Engineer: The target is a helix-turn-helix domain-containing protein: MEYKDDDYLTTQQVAEKFSIHAQTVYRRRKAMELFPQFKSGIFMNGRRFRYKEIRDFMQFVNTPEYKQELKKRQSVIK

The starting antibody Fv is: VH: EVQLVESGGGLVQPGGSLRLSCAASGFTLKDYDMVWVRQAPGKGLEWVAFILIEDDATYYADTMKGRFTISRDNSKNTLYLQMNSLRAEDTAVYYCTRLDPGKLILDVWGQGTLVTVSS VL: DIQMTQSPSSLSASVGDRVTITCSASSSDNLYYWYQQKPGKSPKPWIYRVSNLESGVPSRFSGSGSGTDFTLTISSLQPEDFATYYCQHLDDIQLTFGQGTKVEIK

Computed backbone of the complex, before any changes:
Amino acid sequence: MEYKDDDYLTTQQVAEKFSIHAQTVYRRRKAMELFPQFKSGIFMNGRRFRYKEIRDFMQFVNTPEYKQELKKRQSVIK
Amino acid sequence: EVQLVESGGGLVQPGGSLRLSCAASGFTLKDYDMVWVRQAPGKGLEWVAFILIEDDATYYADTMKGRFTISRDNSKNTLYLQMNSLRAEDTAVYYCTRLDPGKLILDVWGQGTLVTVSS
Amino acid sequence: DIQMTQSPSSLSASVGDRVTITCSASSSDNLYYWYQQKPGKSPKPWIYRVSNLESGVPSRFSGSGSGTDFTLTISSLQPEDFATYYCQHLDDIQLTFGQGTKVEIK
Repeated sequence: MEYKDDDYLTTQQVAEKFSIHAQTVYRRRKAMELFPQFKSGIFMNGRRFRYKEIRDFMQFVNTPEYKQELKKRQSVIK
Repeated sequence: EVQLVESGGGLVQPGGSLRLSCAASGFTLKDYDMVWVRQAPGKGLEWVAFILIEDDATYYADTMKGRFTISRDNSKNTLYLQMNSLRAEDTAVYYCTRLDPGKLILDVWGQGTLVTVSS
Repeated sequence: DIQMTQSPSSLSASVGDRVTITCSASSSDNLYYWYQQKPGKSPKPWIYRVSNLESGVPSRFSGSGSGTDFTLTISSLQPEDFATYYCQHLDDIQLTFGQGTKVEIK
């Protein structure tokens, strides 16, 4: 399915587009909420995702910046 | 063919209650956010209530909060609006309508059902 | 809550005229919509996300806008365009309608 930057996707459409389970979409949403530039793509209490932000976030999870944020969370839990 | 058909309107006294129904056909109700919109005679459109997919979270315009309840029975493919403590200003045609999931426009409307609140 | 002002409240024009209806709001996003309603009928979806025509909407209709001012334009008014037009904004989970613009054909 081809989407445009300003399309709004349901959880099911995100799962299908990125070949991931709904549980993974939920975890991605929770992670997106930590980053203002991606949080702005969460709409209707997490029932819709703006395509640009969720696509860009799926790429962002492989970056050092994302990994640094996870590391900070692990150190706080100690 | 996608259709919405409202029913349950009528004449009711101030302070009374009424339950509106909206039967959906041609699509699965649970897969769409659903909305009630009303229109007083000779007046404009006014949003009443919103029910979201997945967890059926509900939201209301301020003037309806506490008096109206949107709900749905997915096994009957039917949307409801329970209206309590009715007032003369609630007199309107009530439309159920469907939110397109991508465009986010209200794409399907029923024919409306008239509610008249008068002593 | 977002205030929306739709203008004019009514207008009268001749067949072939260019007609412009304006909706002013406090939000600068693109979640603005237009509906057409004929007397005794339910509203019809007309334009979504500022400028996108719904299926079946004649090409003489267009939507535009930026900032907080949004317009619906009919390039050459036809008799079947007699209707009331409503703008609508979606602010996350709140829907707000303009008061409507009644278009009458002379």

How does it sit?

Analyst: All structures and binding effects here are computed, not measured. Numbering is sequential along each chain; H: and L: mark the antibody's heavy and light chains, and unprefixed residues belong to the target.

The Fv sits mostly on target loops. Salt bridges join H:Asp33 to Arg48, H:Glu54 and H:Asp55 to Arg47, and L:Arg49 to Asp6 and Asp7. Hydrophobic residues from both chains cover Tyr8, Phe43 and Met44.

Engineer: Take L:p.Leu31Glu/L:p.Asn52Tyr/L:p.Leu90Trp. In CDR-L1, L:Leu31 rests against Tyr8 and Phe43; in CDR-L2, L:Asn52 has no lasting contact; in CDR-L3, L:Leu90 touches Phe43. Which way does affinity move?

Analyst: Upward, in the prediction, so this becomes the parent, the best design so far. L:Glu31 keeps the packing and hydrogen-bonds to Tyr8. L:Tyr52 lies against Lys4 and Asp6, hydrogen-bonding to the latter, and L:Trp90 spans Phe43 and Met44. Larger rings and new polar bonds plausibly help, though this variant cannot divide the credit.

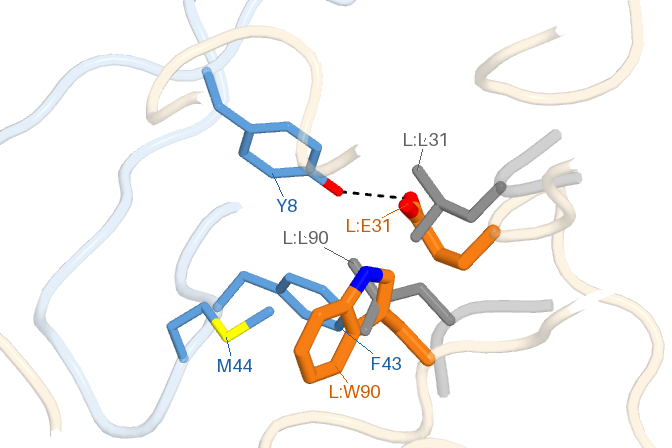
L:p.Leu31Glu and L:p.Leu90Trp near Tyr8, Phe43 and Met44, with old side chains gray, new ones orange and target residues blue. Dashes in these pictures mark polar contacts in a single prediction; the text counts only contacts that most of the models share.

Engineer: H:Asp33 pairs with Arg48, H:Leu104 covers Tyr8, Phe43 and Met44, and L:Arg49 pairs with Asp6 and Asp7. Should I worry about H:p.Asp33Gly/H:p.Leu104Gln/L:p.Arg49Lys?

Analyst: Yes, binding is predicted to worsen sharply, and the Fv cannot be placed reliably. Glycine removes a charge, glutamine brings polarity to a hydrophobic patch, and lysine lacks arginine's broad hydrogen-bonding tip. Any could be responsible.

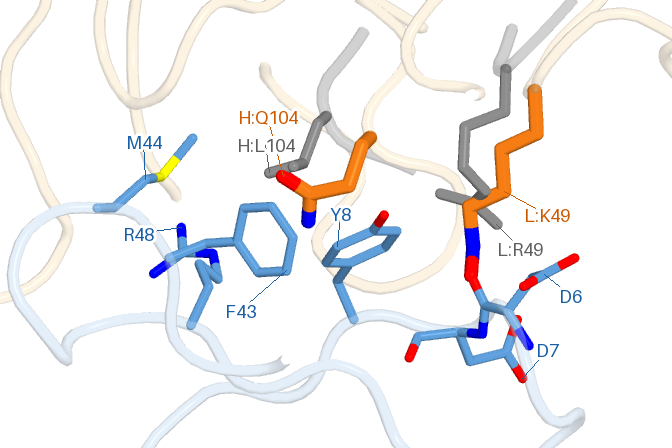
H:p.Leu104Gln and L:p.Arg49Lys with Asp6, Asp7, Tyr8, Phe43, Met44 and Arg48.

Engineer: In CDR-H3, H:Pro101 makes a backbone hydrogen bond to Arg48, H:Gly102 grazes Tyr8, and H:Leu104 covers that hydrophobic patch. Is H:p.Pro101Leu/H:p.Gly102Ala/H:p.Leu104Gly a gain-of-binding variant?

Analyst: No, it loses much of its predicted binding and has no trustworthy pose. Glycine probably leaves the patch uncovered, although the other changes may also reshape the loop.

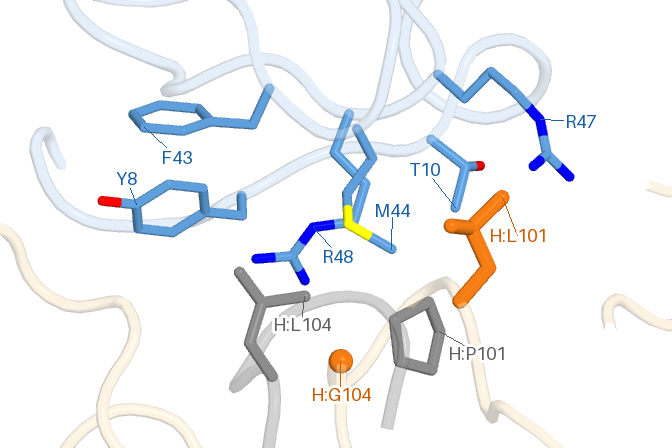
H:p.Pro101Leu and H:p.Leu104Gly with Tyr8, Thr10, Phe43, Met44, Arg47 and Arg48.

Engineer: How does H:p.Gly102Val alone change affinity, given that the glycine only brushes Tyr8?

Analyst: It probably raises it, by the prediction, and the change is kept. H:Val102 packs against Tyr3 and Asp7, and its backbone hydrogen-bonds to that of Tyr8. Framework residue L:Tyr48 also gains a hydrogen bond to Lys4. Valine favors an extended backbone, which may steady the pairing with Tyr8.

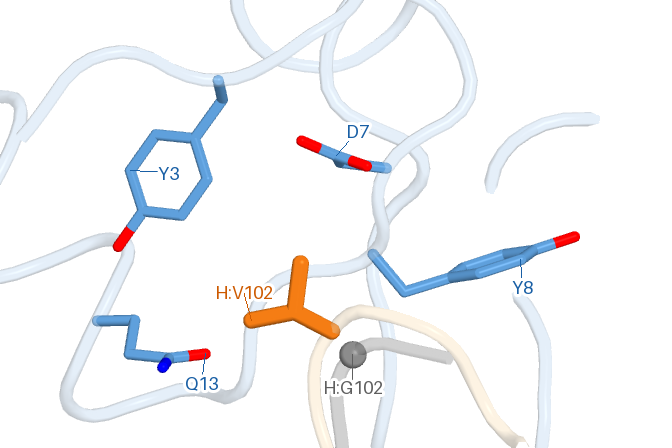
H:p.Gly102Val with Tyr3, Asp7, Tyr8 and Gln13.

Engineer: L:Arg49, in CDR-L2, lies against Asp6 and bonds to its backbone, besides bridging both aspartates. Where does affinity go with L:p.Arg49His?

Analyst: Steeply downward in the model, with no dependable pose. Histidine is shorter and mostly uncharged at neutral pH, so it likely cannot hold the acidic pair.

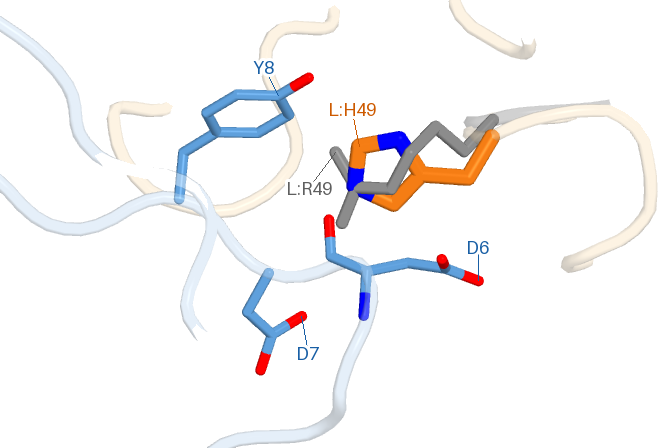
L:p.Arg49His with Asp6, Asp7 and Tyr8.

Engineer: L:Tyr52 packs against Lys4 and Asp6 and hydrogen-bonds to Asp6. Could reverting it with L:p.Tyr52Asn hurt?

Analyst: Yes, predicted binding weakens. Asparagine makes no sustained contact, H:Val102 loses Tyr3, and L:Tyr48 loses its bond to Lys4. The tyrosine thus contributes in its own right, perhaps by steadying the target's N-terminal stretch.

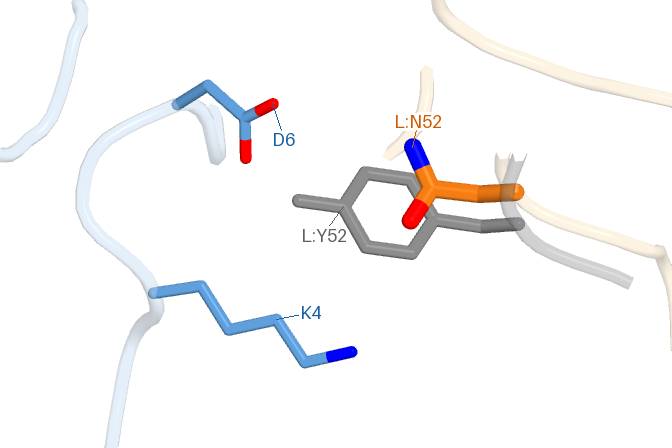
L:p.Tyr52Asn with Lys4 and Asp6.

Engineer: H:Pro101 holds Arg48 through a backbone hydrogen bond. Does H:p.Pro101Asn count as a gain?

Analyst: Yes, it gains predicted binding and becomes the parent. H:Asn101 preserves the backbone bond, adds another hydrogen bond to Arg48 and packs against Thr10. Its amide offers polar bonding that proline's ring cannot, which seems to outweigh H:Val102 slipping off Tyr3.

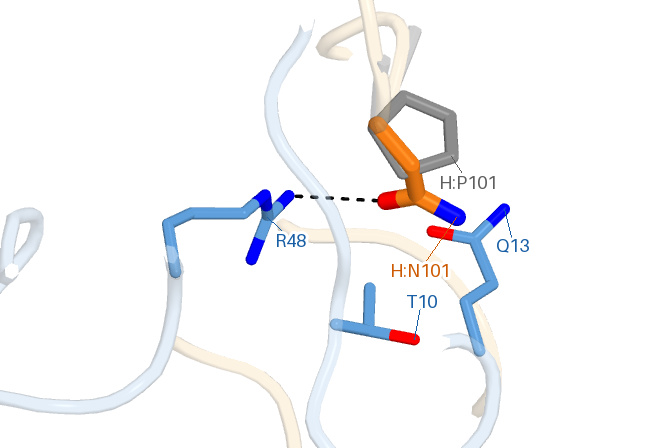
H:p.Pro101Asn with Thr10, Gln13 and Arg48.

Engineer: H:Glu54 hydrogen-bonds to Thr11 and lies along Arg47. L:Tyr52 bonds to Asp6, and L:Asp92 to the backbone of Met44 and Asn45. What does H:p.Glu54Leu/L:p.Tyr52Phe/L:p.Asp92Ile do to affinity?

Analyst: The prediction lowers it greatly and yields no convincing pose. Each change removes a hydrogen-bonding group, probably leaving polar partners unsatisfied, but their individual costs are unresolved.

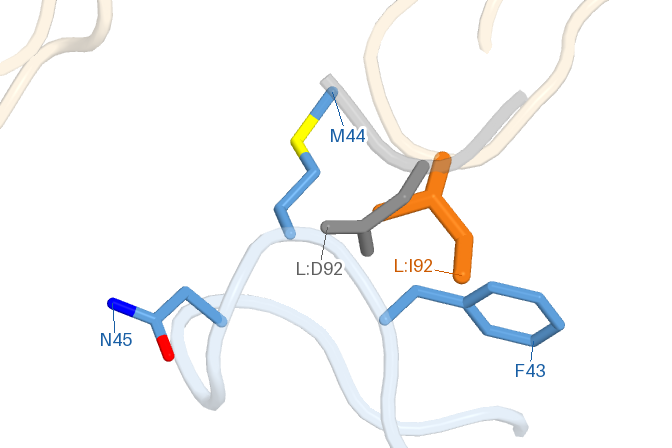
L:p.Asp92Ile with Phe43, Met44 and Asn45.

Engineer: H:Phe50, in CDR-H2, leans on Met44. Which direction does affinity take with H:p.Phe50Val?

Analyst: Predicted affinity stays about where it is, and so the parent stands. Valine has no persistent target contact. The ring may be dispensable because L:Trp90 and other residues also cover Met44.

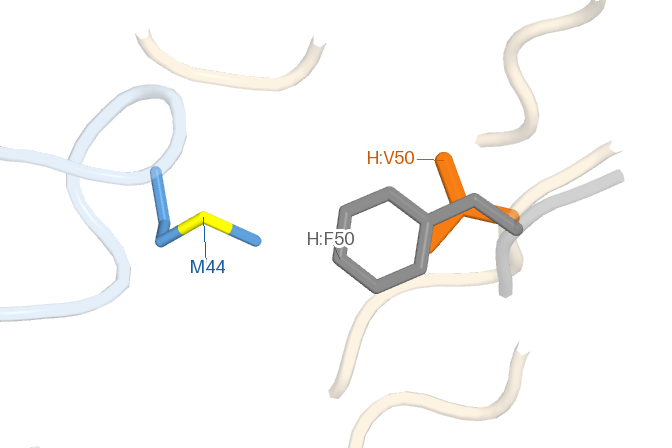
H:p.Phe50Val with Met44.

Engineer: Besides H:Phe50 on Met44, H:Tyr59 hydrogen-bonds to Asn45, and H:Leu99 just skims Met44 and Arg48. Might H:p.Phe50Val/H:p.Tyr59Asp/H:p.Leu99Met wreck binding?

Analyst: No, it is expected to enhance it, and all three changes carry forward. H:Met99 settles against Met44, while H:Val50 and H:Asp59 have no stable contacts. H:Ile53 regains a backbone bond to Arg47, and H:Leu104 leaves Met44. Flexible methionine may fit better, and aspartate may suit the nearby basic surface. Since valine alone is neutral, the gain presumably involves one or both of those.

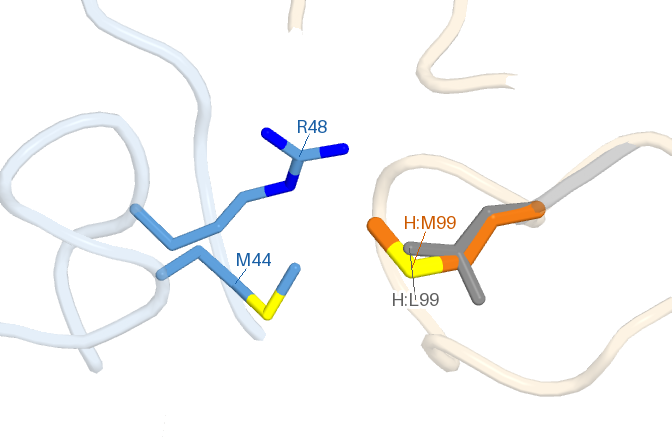
H:p.Leu99Met with Met44 and Arg48.

Engineer: H:Ile53 touches Thr10 and Arg47, H:Asn101 bonds to Arg48, and L:Arg49 holds the aspartates and now touches Tyr8. Should H:p.Ile53Met/H:p.Asn101Asp/L:p.Arg49His be considered a gain?

Analyst: No, the predicted loss is large, and no pose is credible. The histidine does comparable damage alone in an earlier parent, so this says little about the heavy-chain changes.

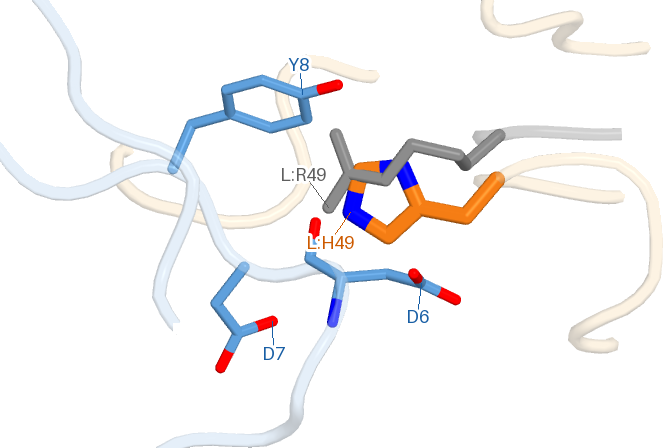
L:p.Arg49His with Asp6, Asp7 and Tyr8.

Engineer: H:Glu54, in CDR-H2, still bonds to Thr11 and lies along Arg47. How does H:p.Glu54Ile affect affinity?

Analyst: It is modelled as much lower, with the placement uncertain. Isoleucine can neither hydrogen-bond to Thr11 through its side chain nor complement the charge of Arg47. The same deficit could explain the variant carrying leucine here.

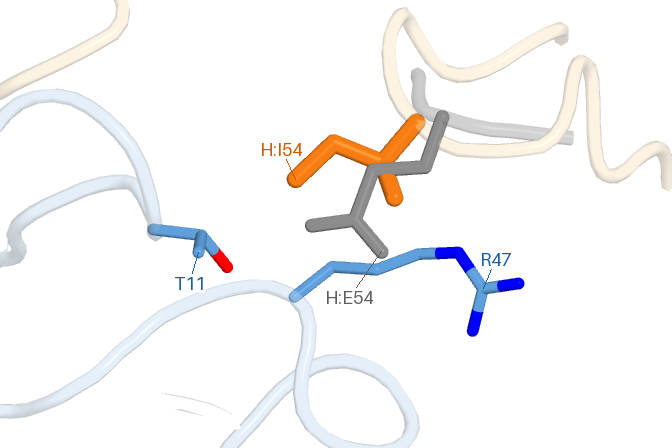
H:p.Glu54Ile with Thr11 and Arg47.

Engineer: L:Glu31 hydrogen-bonds to Tyr8 and packs against it and Phe43. Which way with L:p.Glu31Ala?

Analyst: Far downward, as computed. Alanine hardly reaches Phe43 and loses Tyr8, and extra packing between L:Arg49 and Asp6 does not compensate. Glutamate's length and polar tip probably both matter.

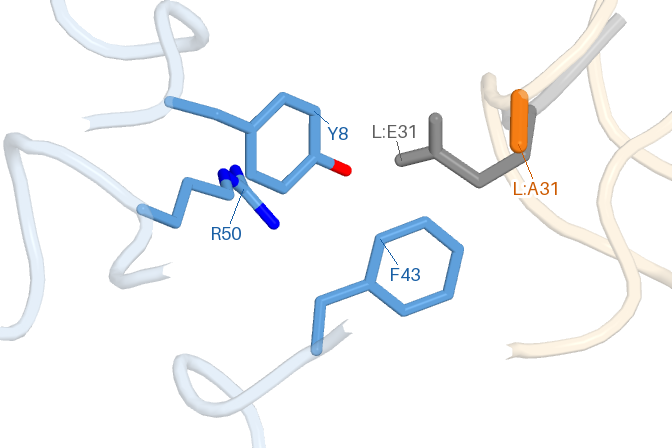
L:p.Glu31Ala with Tyr8, Phe43 and Arg50.

Engineer: H:Ala57 grazes Arg47, H:Leu104 now contacts Tyr8, Phe43 and Arg48, and L:Glu31 holds Tyr8 and Phe43. Is H:p.Ala57Thr/H:p.Leu104Ile/L:p.Glu31Val cause for concern?

Analyst: Yes, binding is predicted to worsen greatly. H:Thr57 gains a hydrogen bond to Arg47, but H:Ile104 loses Phe43 and L:Val31 has no regular contact. As with alanine, a short side chain at L:31 is a likely cause, though it is not isolated here.

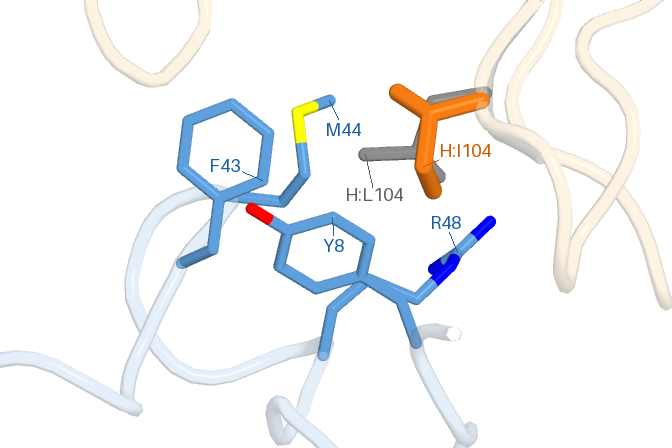
H:p.Leu104Ile with Tyr8, Phe43, Met44 and Arg48.

Engineer: With L:Arg49 bridging Asp6 and Asp7 and resting on Tyr8, would L:p.Arg49Pro gain binding?

Analyst: No, predicted binding falls heavily. Proline only grazes Asp6, and across the interface H:Ile53 loses Thr10 and Arg47. That suggests the arginine helps anchor the whole Fv, although proline may also distort its loop.

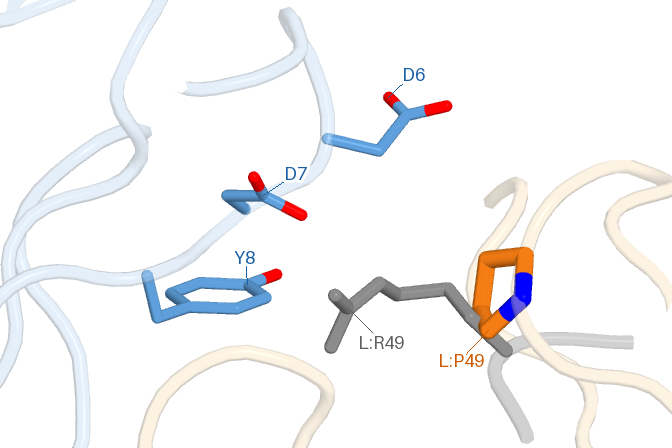
L:p.Arg49Pro with Asp6, Asp7 and Tyr8.

Engineer: Which design comes out best overall?

Analyst: The one carrying H:p.Phe50Val/H:p.Tyr59Asp/H:p.Leu99Met/H:p.Pro101Asn/H:p.Gly102Val/L:p.Leu31Glu/L:p.Asn52Tyr/L:p.Leu90Trp. It is predicted to bind far better than the start, with a confidently modelled interface.

Its sequence is: VH: EVQLVESGGGLVQPGGSLRLSCAASGFTLKDYDMVWVRQAPGKGLEWVAVILIEDDATDYADTMKGRFTISRDNSKNTLYLQMNSLRAEDTAVYYCTRMDNVKLILDVWGQGTLVTVSS VL: DIQMTQSPSSLSASVGDRVTITCSASSSDNEYYWYQQKPGKSPKPWIYRVSYLESGVPSRFSGSGSGTDFTLTISSLQPEDFATYYCQHWDDIQLTFGQGTKVEIK

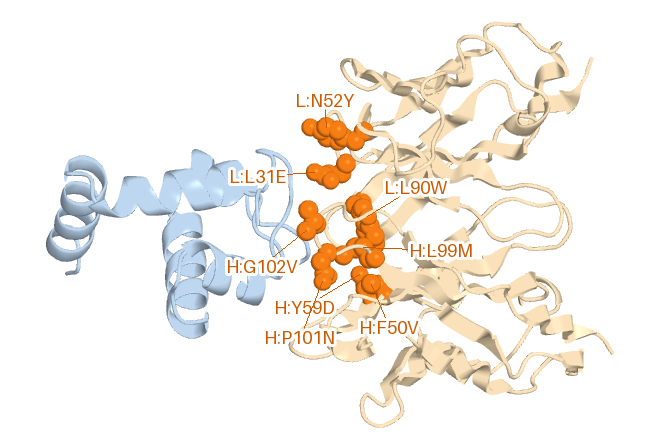
The final complex, with the target pale blue, the binder pale orange and side chains that differ from the start as orange spheres.

Engineer: So what does this target want from a binder?

Analyst: The predictions favor long polar side chains at key anchors: arginine at L:49 for Asp6 and Asp7, glutamate at L:31 for Tyr8, and glutamate at H:54 for Thr11 and Arg47. Single changes also support tyrosine at L:52, asparagine at H:101 and valine at H:102.

With less direct evidence, they favor keeping H:Leu104, H:Met99 and L:Trp90 over the Tyr8, Phe43 and Met44 patch, H:Asp33 and H:Asp55 facing the arginines, and L:Asp92 on the target backbone. H:50 can do without its ring. They argue against shortening the anchors or exchanging their charges and hydrogen bonds for purely hydrophobic side chains.